The binder covers a patch made mostly of loops, where exposed aliphatic and aromatic side chains lie among polar and charged ones. This surface belongs to a Streptomycetaceae protein of peptidase inhibitor family I36.

Target sequence: MASLFGAGVAMAAPAQAASCTYDHVCLYSDSNFTGYKRDDYNSRHNWGIIYYDGTSVVPLYRYDNAILNVSSVDNWDPDTGVSVFYNSGQVGPCFRVVAYGTASNMASVILSSGKQANDVMNSHNFSEQCAGNSYNF

The binder is a 76-residue miniprotein with an N-terminal loop followed by three helices.

Starting sequence: VNKYENDRRDQSPKDEAEEAIKKLKKASKKELIEALKIMGIDVPYEKMSAEELREILIEIYREMQKEAEELFYGKF

A model of the two together, with the target as the first chain:
Amino acid sequence: MASLFGAGVAMAAPAQAASCTYDHVCLYSDSNFTGYKRDDYNSRHNWGIIYYDGTSVVPLYRYDNAILNVSSVDNWDPDTGVSVFYNSGQVGPCFRVVAYGTASNMASVILSSGKQANDVMNSHNFSEQCAGNSYNF
Amino acid sequence: VNKYENDRRDQSPKDEAEEAIKKLKKASKKELIEALKIMGIDVPYEKMSAEELREILIEIYREMQKEAEELFYGKF
């Protein structure tokens, strides 16, 4: 009894290490896919009204305190890149995470404006729309 | 995964705001006050009802919706 439960359940339970849902994008509040997570099937227009999973008070973007703003992206869509935009409405300076790609440290991404991408982005879509900076980070 | 299916994943700014507002309707007064402070809205929270605080946040979300619509649709 105990050996079956201990061996099977304990080893299988760390499947929590599967960090994102197939066909989704996961947006994280800290670099290297840590902190709060938003596991999302949809393209979104305004990260200021979109919240991390499990909370109703921590949005993906806030102006007054950026410490929890999105800082890494894990794209689990096998076919489509995720374009990430500075402005709401899926426009403005951008970068793209290729299909099944990652951006583990958005501070390493320099937008066309000259700004680092961590903590300042405000929308995303599943598209190849962002042509100017299509890096897998 | 079908390209057309990925292209249909977009949630309009209006639907996005409506979903967010639905979640605000479930928020406690404590959560509403925190959200207002995060956005820099300075009101007498202790003297206001949860419903009054929620209405302020709903209005803010509607303004954010309008801004996103102008940026997204005004570019086409």
């Amino acid at each position: 009894m105990a050996s079956l439960f201990g061996a099977g359940v304990a080893m299988a339970a760390p499947a929590q290490a599967a960090s994102c849902t197939y066909d989704h994008v996961c947006l994280y509040s800290d670099s290297n896919f840590t902190g709060y997570k938003r596991d999302d099937y949809n393209s979104r227009h305004n990260w200021g009204i979109i919240y991390y999973d499990g909370t109703s008070v921590v949005p993906l973007y806030r102006y007054d305190n950026a410490i929890l703003n999105v800082s890494s992206v894990d794209n689990w869509d096998p076919d489509t890149g995720v374009s990430v935009f500075y402005n709401s409405g899926q426009v403005g300076p951008c970068f793209r995470v290729v299909a099944y790609g990652t951006a583990s440290n958005m501070a390493s991404v320099i937008l066309s404006s000259g700004k680092q991408a961590n903590d300042v982005m405000n929308s995303h879509n599943f598209s190849e729309q962002c042509a100017g900076n299509s890096y897998n980070f | 995964v079908n390209k057309y299916e990925n292209d249909r994943r977009d949630q309009s700014p209006k639907d996005e705001a409506e979903e967010a507002i639905k979640k605000l309707k479930k928020a406690s007064k404590k959560e509403l006050i925190e959200a207002l402070k995060i956005m820099g809205i300075d009101v007498p929270y202790e003297k206001m009802s949860a419903e009054e605080l929620r209405e302020i946040l709903i209005e803010i979300y509607r303004e954010m919706q309008k801004e996103a619509e102008e940026l997204f649709y005004g570019k086409f």

All structures and binding effects described here are computed, and none has been measured. Each variant is built on the best design so far, called the template, and is compared with it.

Problem: What does A35H, in the binder's second helix, do to the starting design?

Solution: The variant ranks higher and becomes the template. Ala35 has no lasting contact with the target, whereas histidine hydrogen-bonds to target Tyr51 and lies against Tyr51 and Val57. Binder Ile38 also gains contact with target Val57. The longer, polar ring probably bridges a gap that a methyl group cannot.

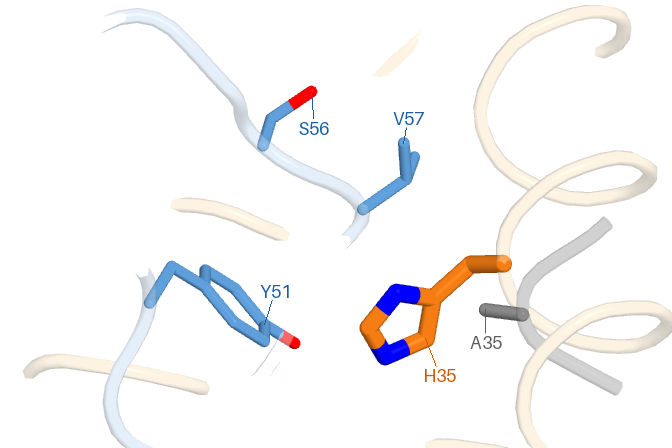
A35H is shown with the old side chain in gray, the new one in orange, and target Tyr51, Ser56 and Val57 in blue. The close-ups each come from a single predicted structure, whose polar contacts are dashed; a bond that most other predictions lack is treated as absent in the text.

Problem: How does I38K/F72Y, changing the second and third helices, compare?

Solution: It scores far below the template. Binder Ile38 rests against target Val57 and Arg62, and binder Phe72 against target His45 and Gly89. The variant has no reliable modelled placement. Lysine may be repelled by Arg62, or the added hydroxyl may fit poorly, but the two effects cannot be separated.

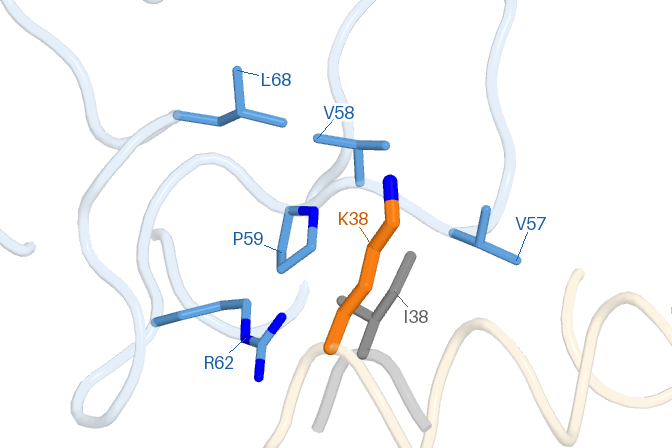
I38K is shown with target Val57, Val58, Pro59 and Arg62.

Problem: What follows from R9K/E34L, in the N-terminal loop and second helix?

Solution: The pair is expected to hurt and is dropped. Binder Arg9 forms a salt bridge with target Asp77, hydrogen-bonds to the backbone of Asp23 and lies against Tyr41 and Phe126. Lysine keeps the charge but lacks the flat, branched group that probably supports this network. However, binder Glu34 touches target Val57, and without a dependable model of the complex either mutation could be responsible.

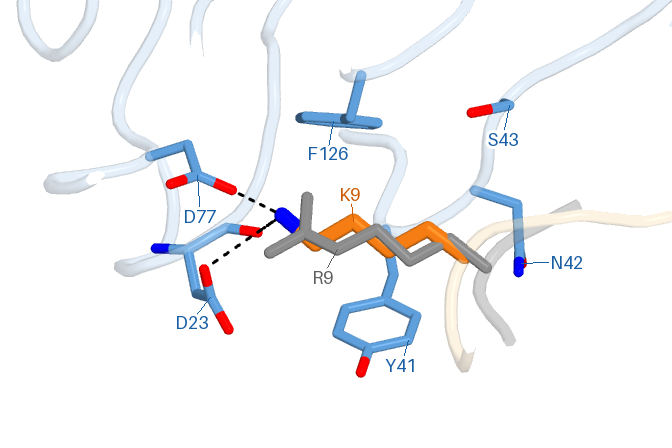
R9K appears among target Asp23, Tyr41, Asp77 and Phe126.

Problem: Does V1D/Y4A, at the binder's N-terminus, change the ranking?

Solution: The variant ranks about level, so the template stays. Binder Val1 makes no persistent contact, Tyr4 only grazes the target around Asn125 and Gln129, and neither replacement engages it. Some contacts shift elsewhere, but this tip seems to contribute little.

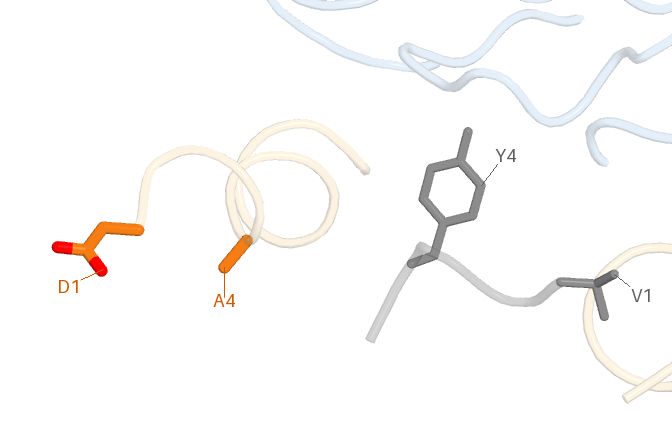
V1D and Y4A are shown with the old binder overlaid on the new pose and no target residue near enough to draw.

Problem: What is the effect of P13N, near the beginning of the first helix?

Solution: The variant is predicted to bind much worse. Binder Pro13 sits against target His45, and the asparagine version cannot be placed with confidence. Proline offers both a nonpolar ring and a constrained backbone, and losing either could matter here.

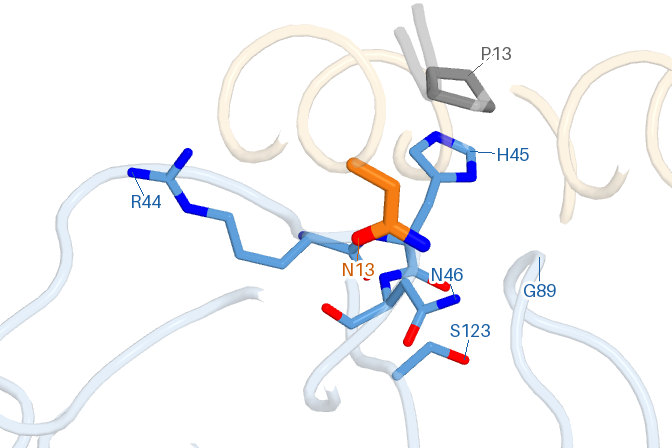
P13N is overlaid on the template's pose near target Arg44, His45 and Asn46.

Problem: How does the first helix respond to A20Y?

Solution: This variant ranks far lower. The methyl group of binder Ala20 meets target Ile49. Tyrosine probably needs more room than this close approach allows, though no trustworthy structure of the variant's complex confirms a clash.

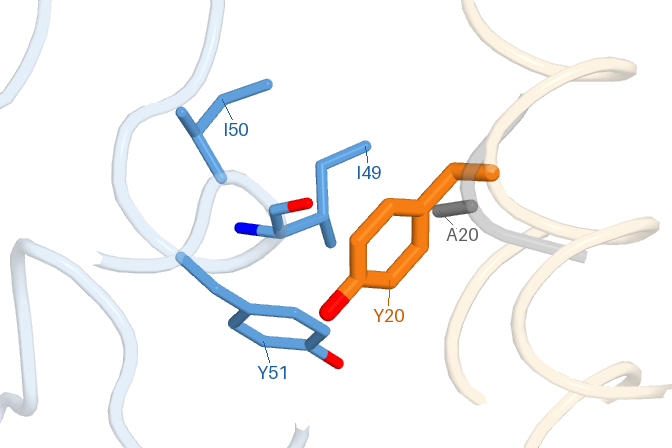
A20Y is superimposed on the template's pose beside target Ile49, Ile50 and Tyr51.

Problem: Where does Q11E/I38Q, in the N-terminal loop and second helix, rank?

Solution: It is inferior by the score. Binder Gln11 hydrogen-bonds to target Arg44, so glutamate might seem a natural partner, but the variant's binding geometry is uncertain. Its second mutation again puts a polar group where binder Ile38 meets target Val57. That is a plausible cost, although neither change is tested alone.

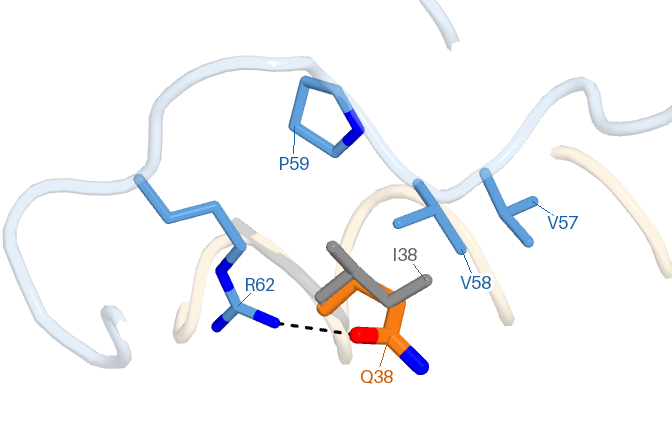
I38Q is drawn with target Val57, Val58, Pro59 and Arg62.

Problem: What happens with S12H, just before the first helix?

Solution: The mutation is expected to hurt badly. Binder Ser12 only brushes target His45, and the variant yields no convincing complex. The contacts do not explain so large an effect; serine may help shape the turn into the helix.

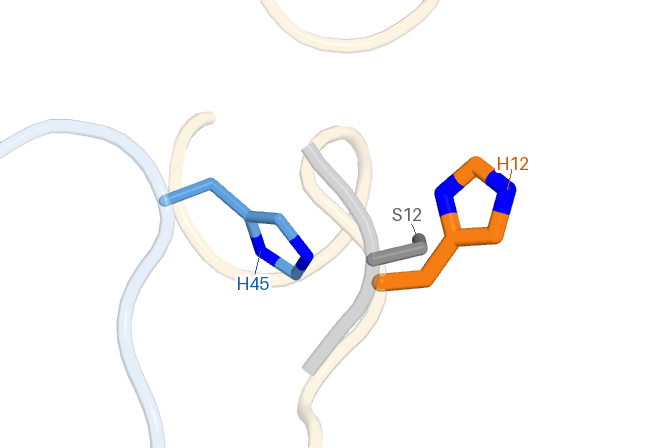
S12H is shown next to target His45.

Problem: How does H35V/L71F, in the second and third helices, fare?

Solution: It ranks far below the template. Valine cannot make the hydrogen bond from binder His35 to target Tyr51, and phenylalanine may crowd the spot where binder Leu71 meets target Val91. Both explanations are inferences, since the variant's position on the target is unresolved.

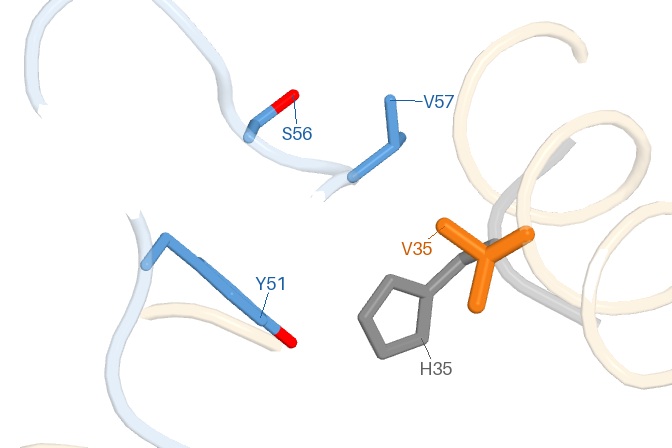
H35V is laid onto the template's pose with target Tyr51, Ser56 and Val57.

Problem: What does D7Y/P13Q do in the N-terminal loop and first helix?

Solution: Much worse binding is predicted. The mutations replace binder Asp7, which hydrogen-bonds to target Ser43, and the proline that lies against target His45. No reliable new contacts emerge. The result agrees with P13N, though the tyrosine may share the blame.

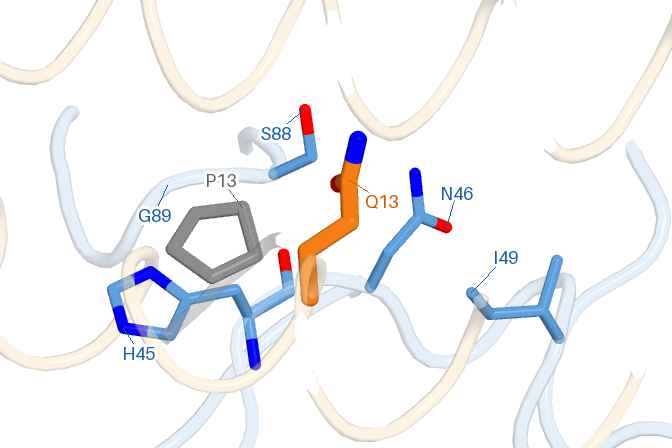
P13Q is overlaid on the template's pose near target His45, Asn46 and Gly89.

Problem: How does D7H/E31S, in the N-terminal loop and second helix, score?

Solution: It scores below the template, which still carries only A35H. Binder Glu31 makes just glancing contact with target Ser56 and Val57, so disturbing the bond from binder Asp7 to target Ser43 seems the likelier cost. With paired mutations and an uncertain pose, that remains tentative.

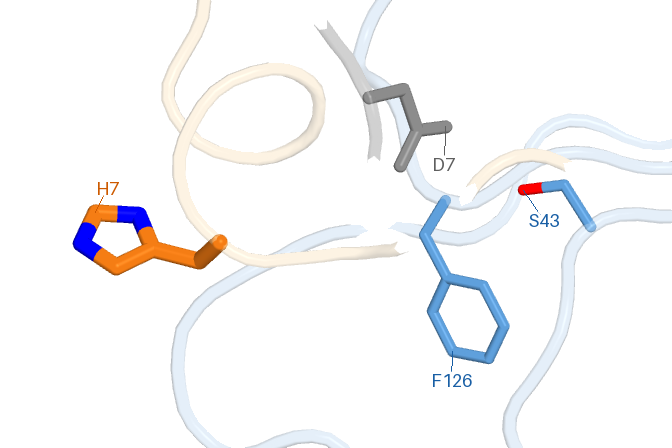
D7H is superimposed on the template's pose beside target Ser43 and Phe126.

Problem: What effect does M64H have in the third helix?

Solution: The variant ranks much lower and is dropped. Binder Met64 lies across target Asn46, Gly48 and Ile49, and its backbone hydrogen-bonds to Asn46. A rigid, polar ring probably follows this surface less well than methionine's flexible, nonpolar chain, though the variant's complex is too uncertain to show what histidine does.

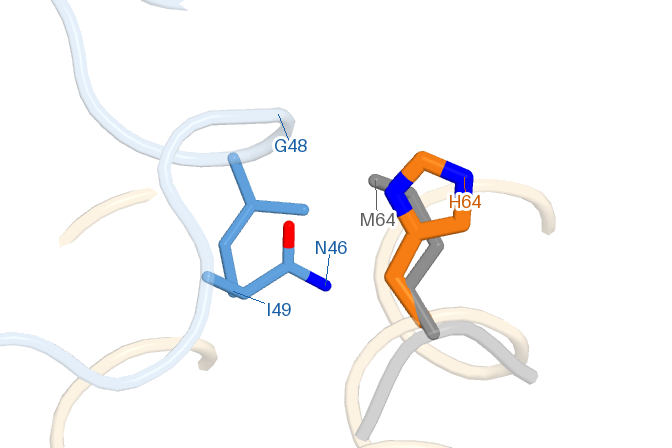
M64H is shown with target Asn46, Gly48 and Ile49.

Problem: What comes of K23I in the first helix?

Solution: The variant is predicted to bind better and becomes the template. Binder Lys23 holds a positive charge near target Arg38, while isoleucine is neutral and lightly touches target Tyr51 and Ser56. With so little new contact, relief of charge repulsion is a reasonable explanation.

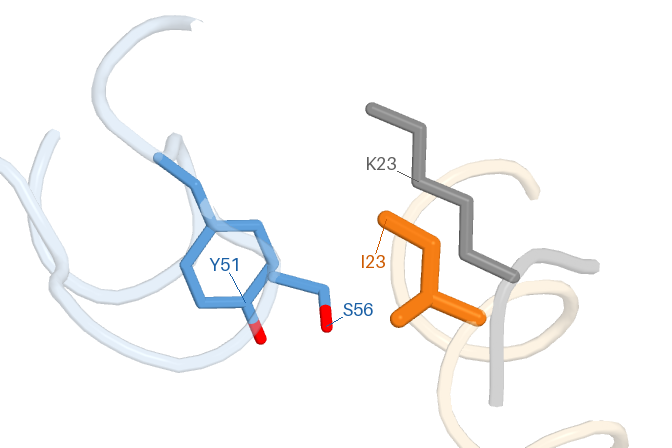
K23I appears with target Tyr51 and Ser56.

Problem: Where does Q11V/I60R, in the N-terminal loop and third helix, stand?

Solution: It is superior by the score, and both mutations are kept. Binder Val11 gives up glutamine's hydrogen bond to target Arg44 but nestles against Asn42 and Arg44, preserving the backbone pairing with Ser43. Binder Glu16 gains contact with target Asn46 and Ile49. Neither residue at binder position 60 steadily touches the target in this comparison, so valine offers the more visible explanation, without being isolated as the cause.

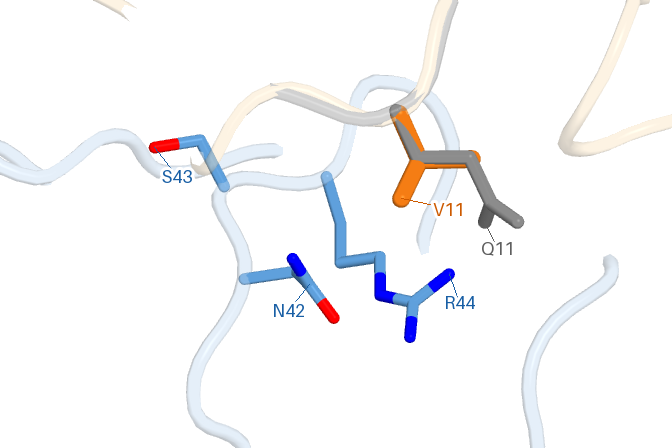
Q11V is drawn beside target Asn42, Ser43 and Arg44.

Problem: What difference does M39I make in the second helix?

Solution: The score is essentially unchanged, and the template keeps methionine. Binder Met39 skims target Gly48 and Ile49, while isoleucine finds no stable partner. Little appears to be lost or gained.

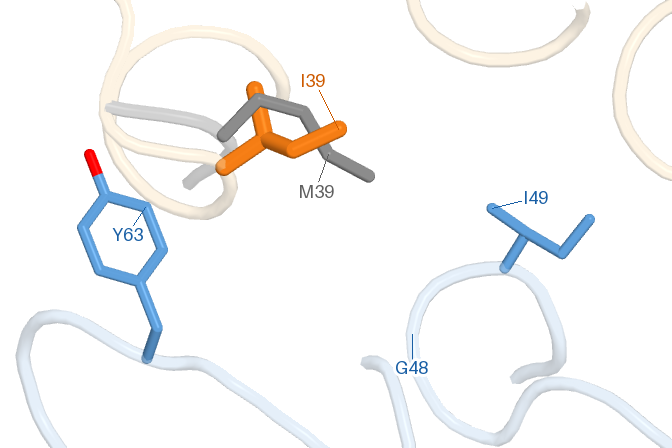
M39I is shown with target Gly48, Ile49 and Tyr63.

Problem: How does A17S, in the first helix, compare?

Solution: It ranks lower and is set aside. Alanine and serine both only graze target Ile49. Elsewhere, binder Glu34 and Ile38 lose contact with target Val57, and binder Met64 with target Gly48, although Glu34 gains a salt bridge to target Arg62. Serine is more polar and less suited to helices, so it may alter how the bundle sits.

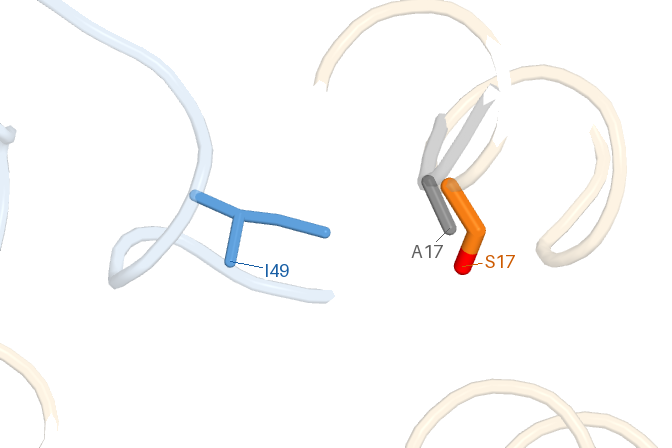
A17S appears beside target Ile49.

Problem: What is the result of R8P/Y61V, in the N-terminal loop and third helix?

Solution: The variant roughly ties with the template and is not adopted. Proline loses the faint contact of binder Arg8 with target Tyr41. Valine retains the contact of binder Tyr61 with target Ile49 but loses its hydrogen bond to Tyr51, and binder Ala20 also parts from Ile49. The contacts reveal nothing that offsets these losses.

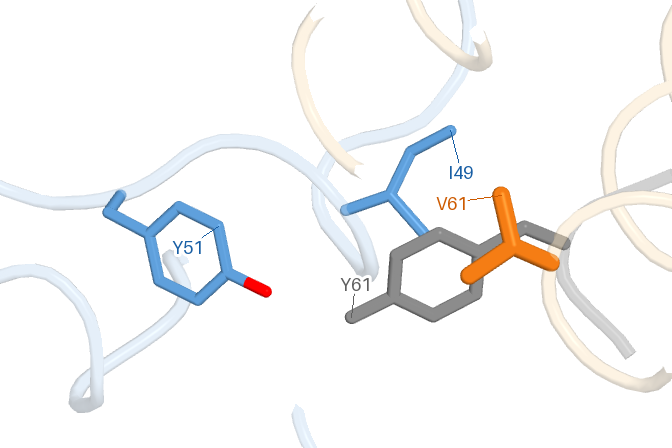
Y61V is shown with target Ile49 and Tyr51.

Problem: What does A27L/M39I do, pairing a change in the loop after the first helix with one in the second helix?

Solution: The pair is expected to help and joins the template. Binder Leu27 just reaches target Ser56, where alanine has no regular contact. Binder Ile39 now meets target Pro59 as binder Ile38 leaves it, and binder His35 moves a hydrogen bond from the backbone of target Ser56 to that of Val57. Since M39I alone is neutral, the gain presumably comes from leucine or from the combination.

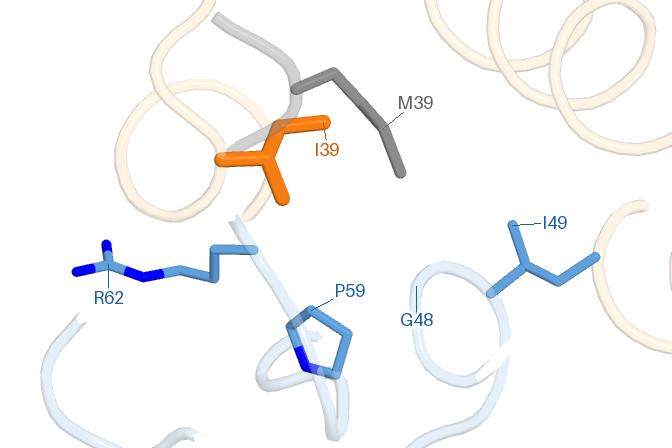
M39I is drawn with target Gly48, Ile49, Pro59 and Arg62.

Problem: How does R8P/Y61V fare on this template?

Solution: Here it scores above the template and is kept. Binder Pro8 again has no lasting contact, and Val61 again touches target Ile49 without tyrosine's hydrogen bond. Elsewhere, binder Ile23, Ile38 and Ile39 gain contact with target Ser56, Val58 and Arg62, respectively, while binder Glu16, His35 and Met64 give up some interactions. A small resettling, made possible by A27L/M39I, may explain why the same pair behaves differently.

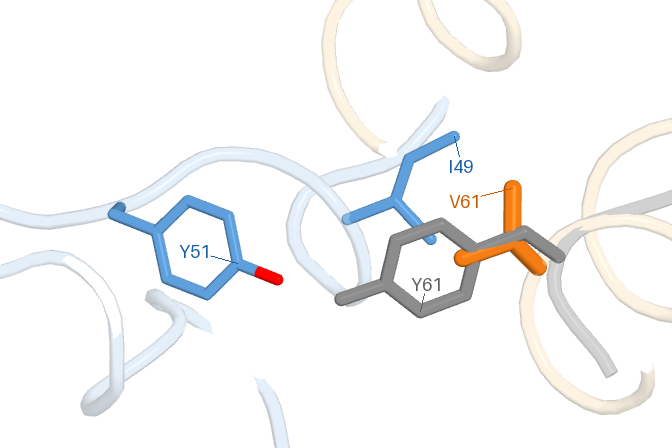
Y61V appears next to target Ile49 and Tyr51.

This variant is the best overall and ranks far higher than the start. It carries R8P/Q11V/K23I/A27L/A35H/M39I/I60R/Y61V.

Final sequence: VNKYENDPRDVSPKDEAEEAIKILKKLSKKELIEHLKIIGIDVPYEKMSAEELREILIERVREMQKEAEELFYGKF

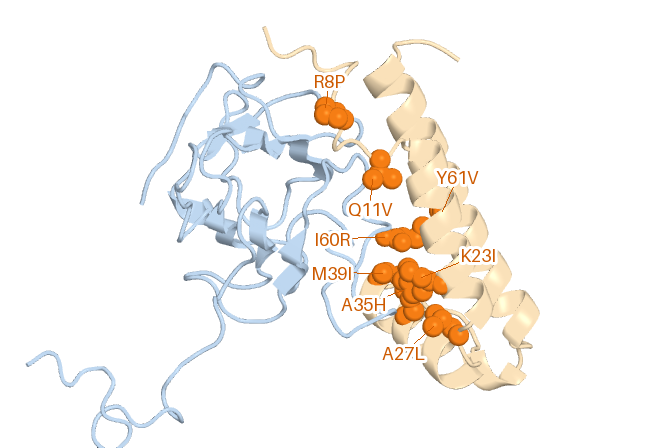
The whole final complex shows the target in pale blue and the binder in pale orange, with side chains that differ from the start as orange spheres.

The predictions favor a binder that meets the polar part of this surface with well-placed hydrogen bonds and charges. Binder Arg9 reaches target Asp23 and Asp77, binder Asp7 and Asp10 engage target Ser43 and His45, and binder Glu16 and Glu19 cover target Arg44 through Asn46. Between them, the models favor valine at binder position 11, serine at 12 and proline at 13.

Around target Ile49, they favor nonpolar side chains: small alanines at binder positions 17 and 20, with Val61 and Met64 alongside. Binder His35 supplies a hydrogen-bonding ring for target Tyr51, and isoleucines at binder positions 23, 38 and 39 cover the target loop from there to Arg62. Binder Leu71 meets target Val91, and binder Phe72 meets target His45 and Gly89. In the final model, binder Arg60 also hydrogen-bonds to the target backbone at Gly48 and Tyr61.

The same predictions argue against bulk at binder positions 12 and 20, serine at 17, replacing Pro13, histidine at 64 and positive charge near target Arg38. Less directly, they discourage polar side chains at binder position 38. A mutation that looks neutral can be worth another try once the rest of the interface has changed.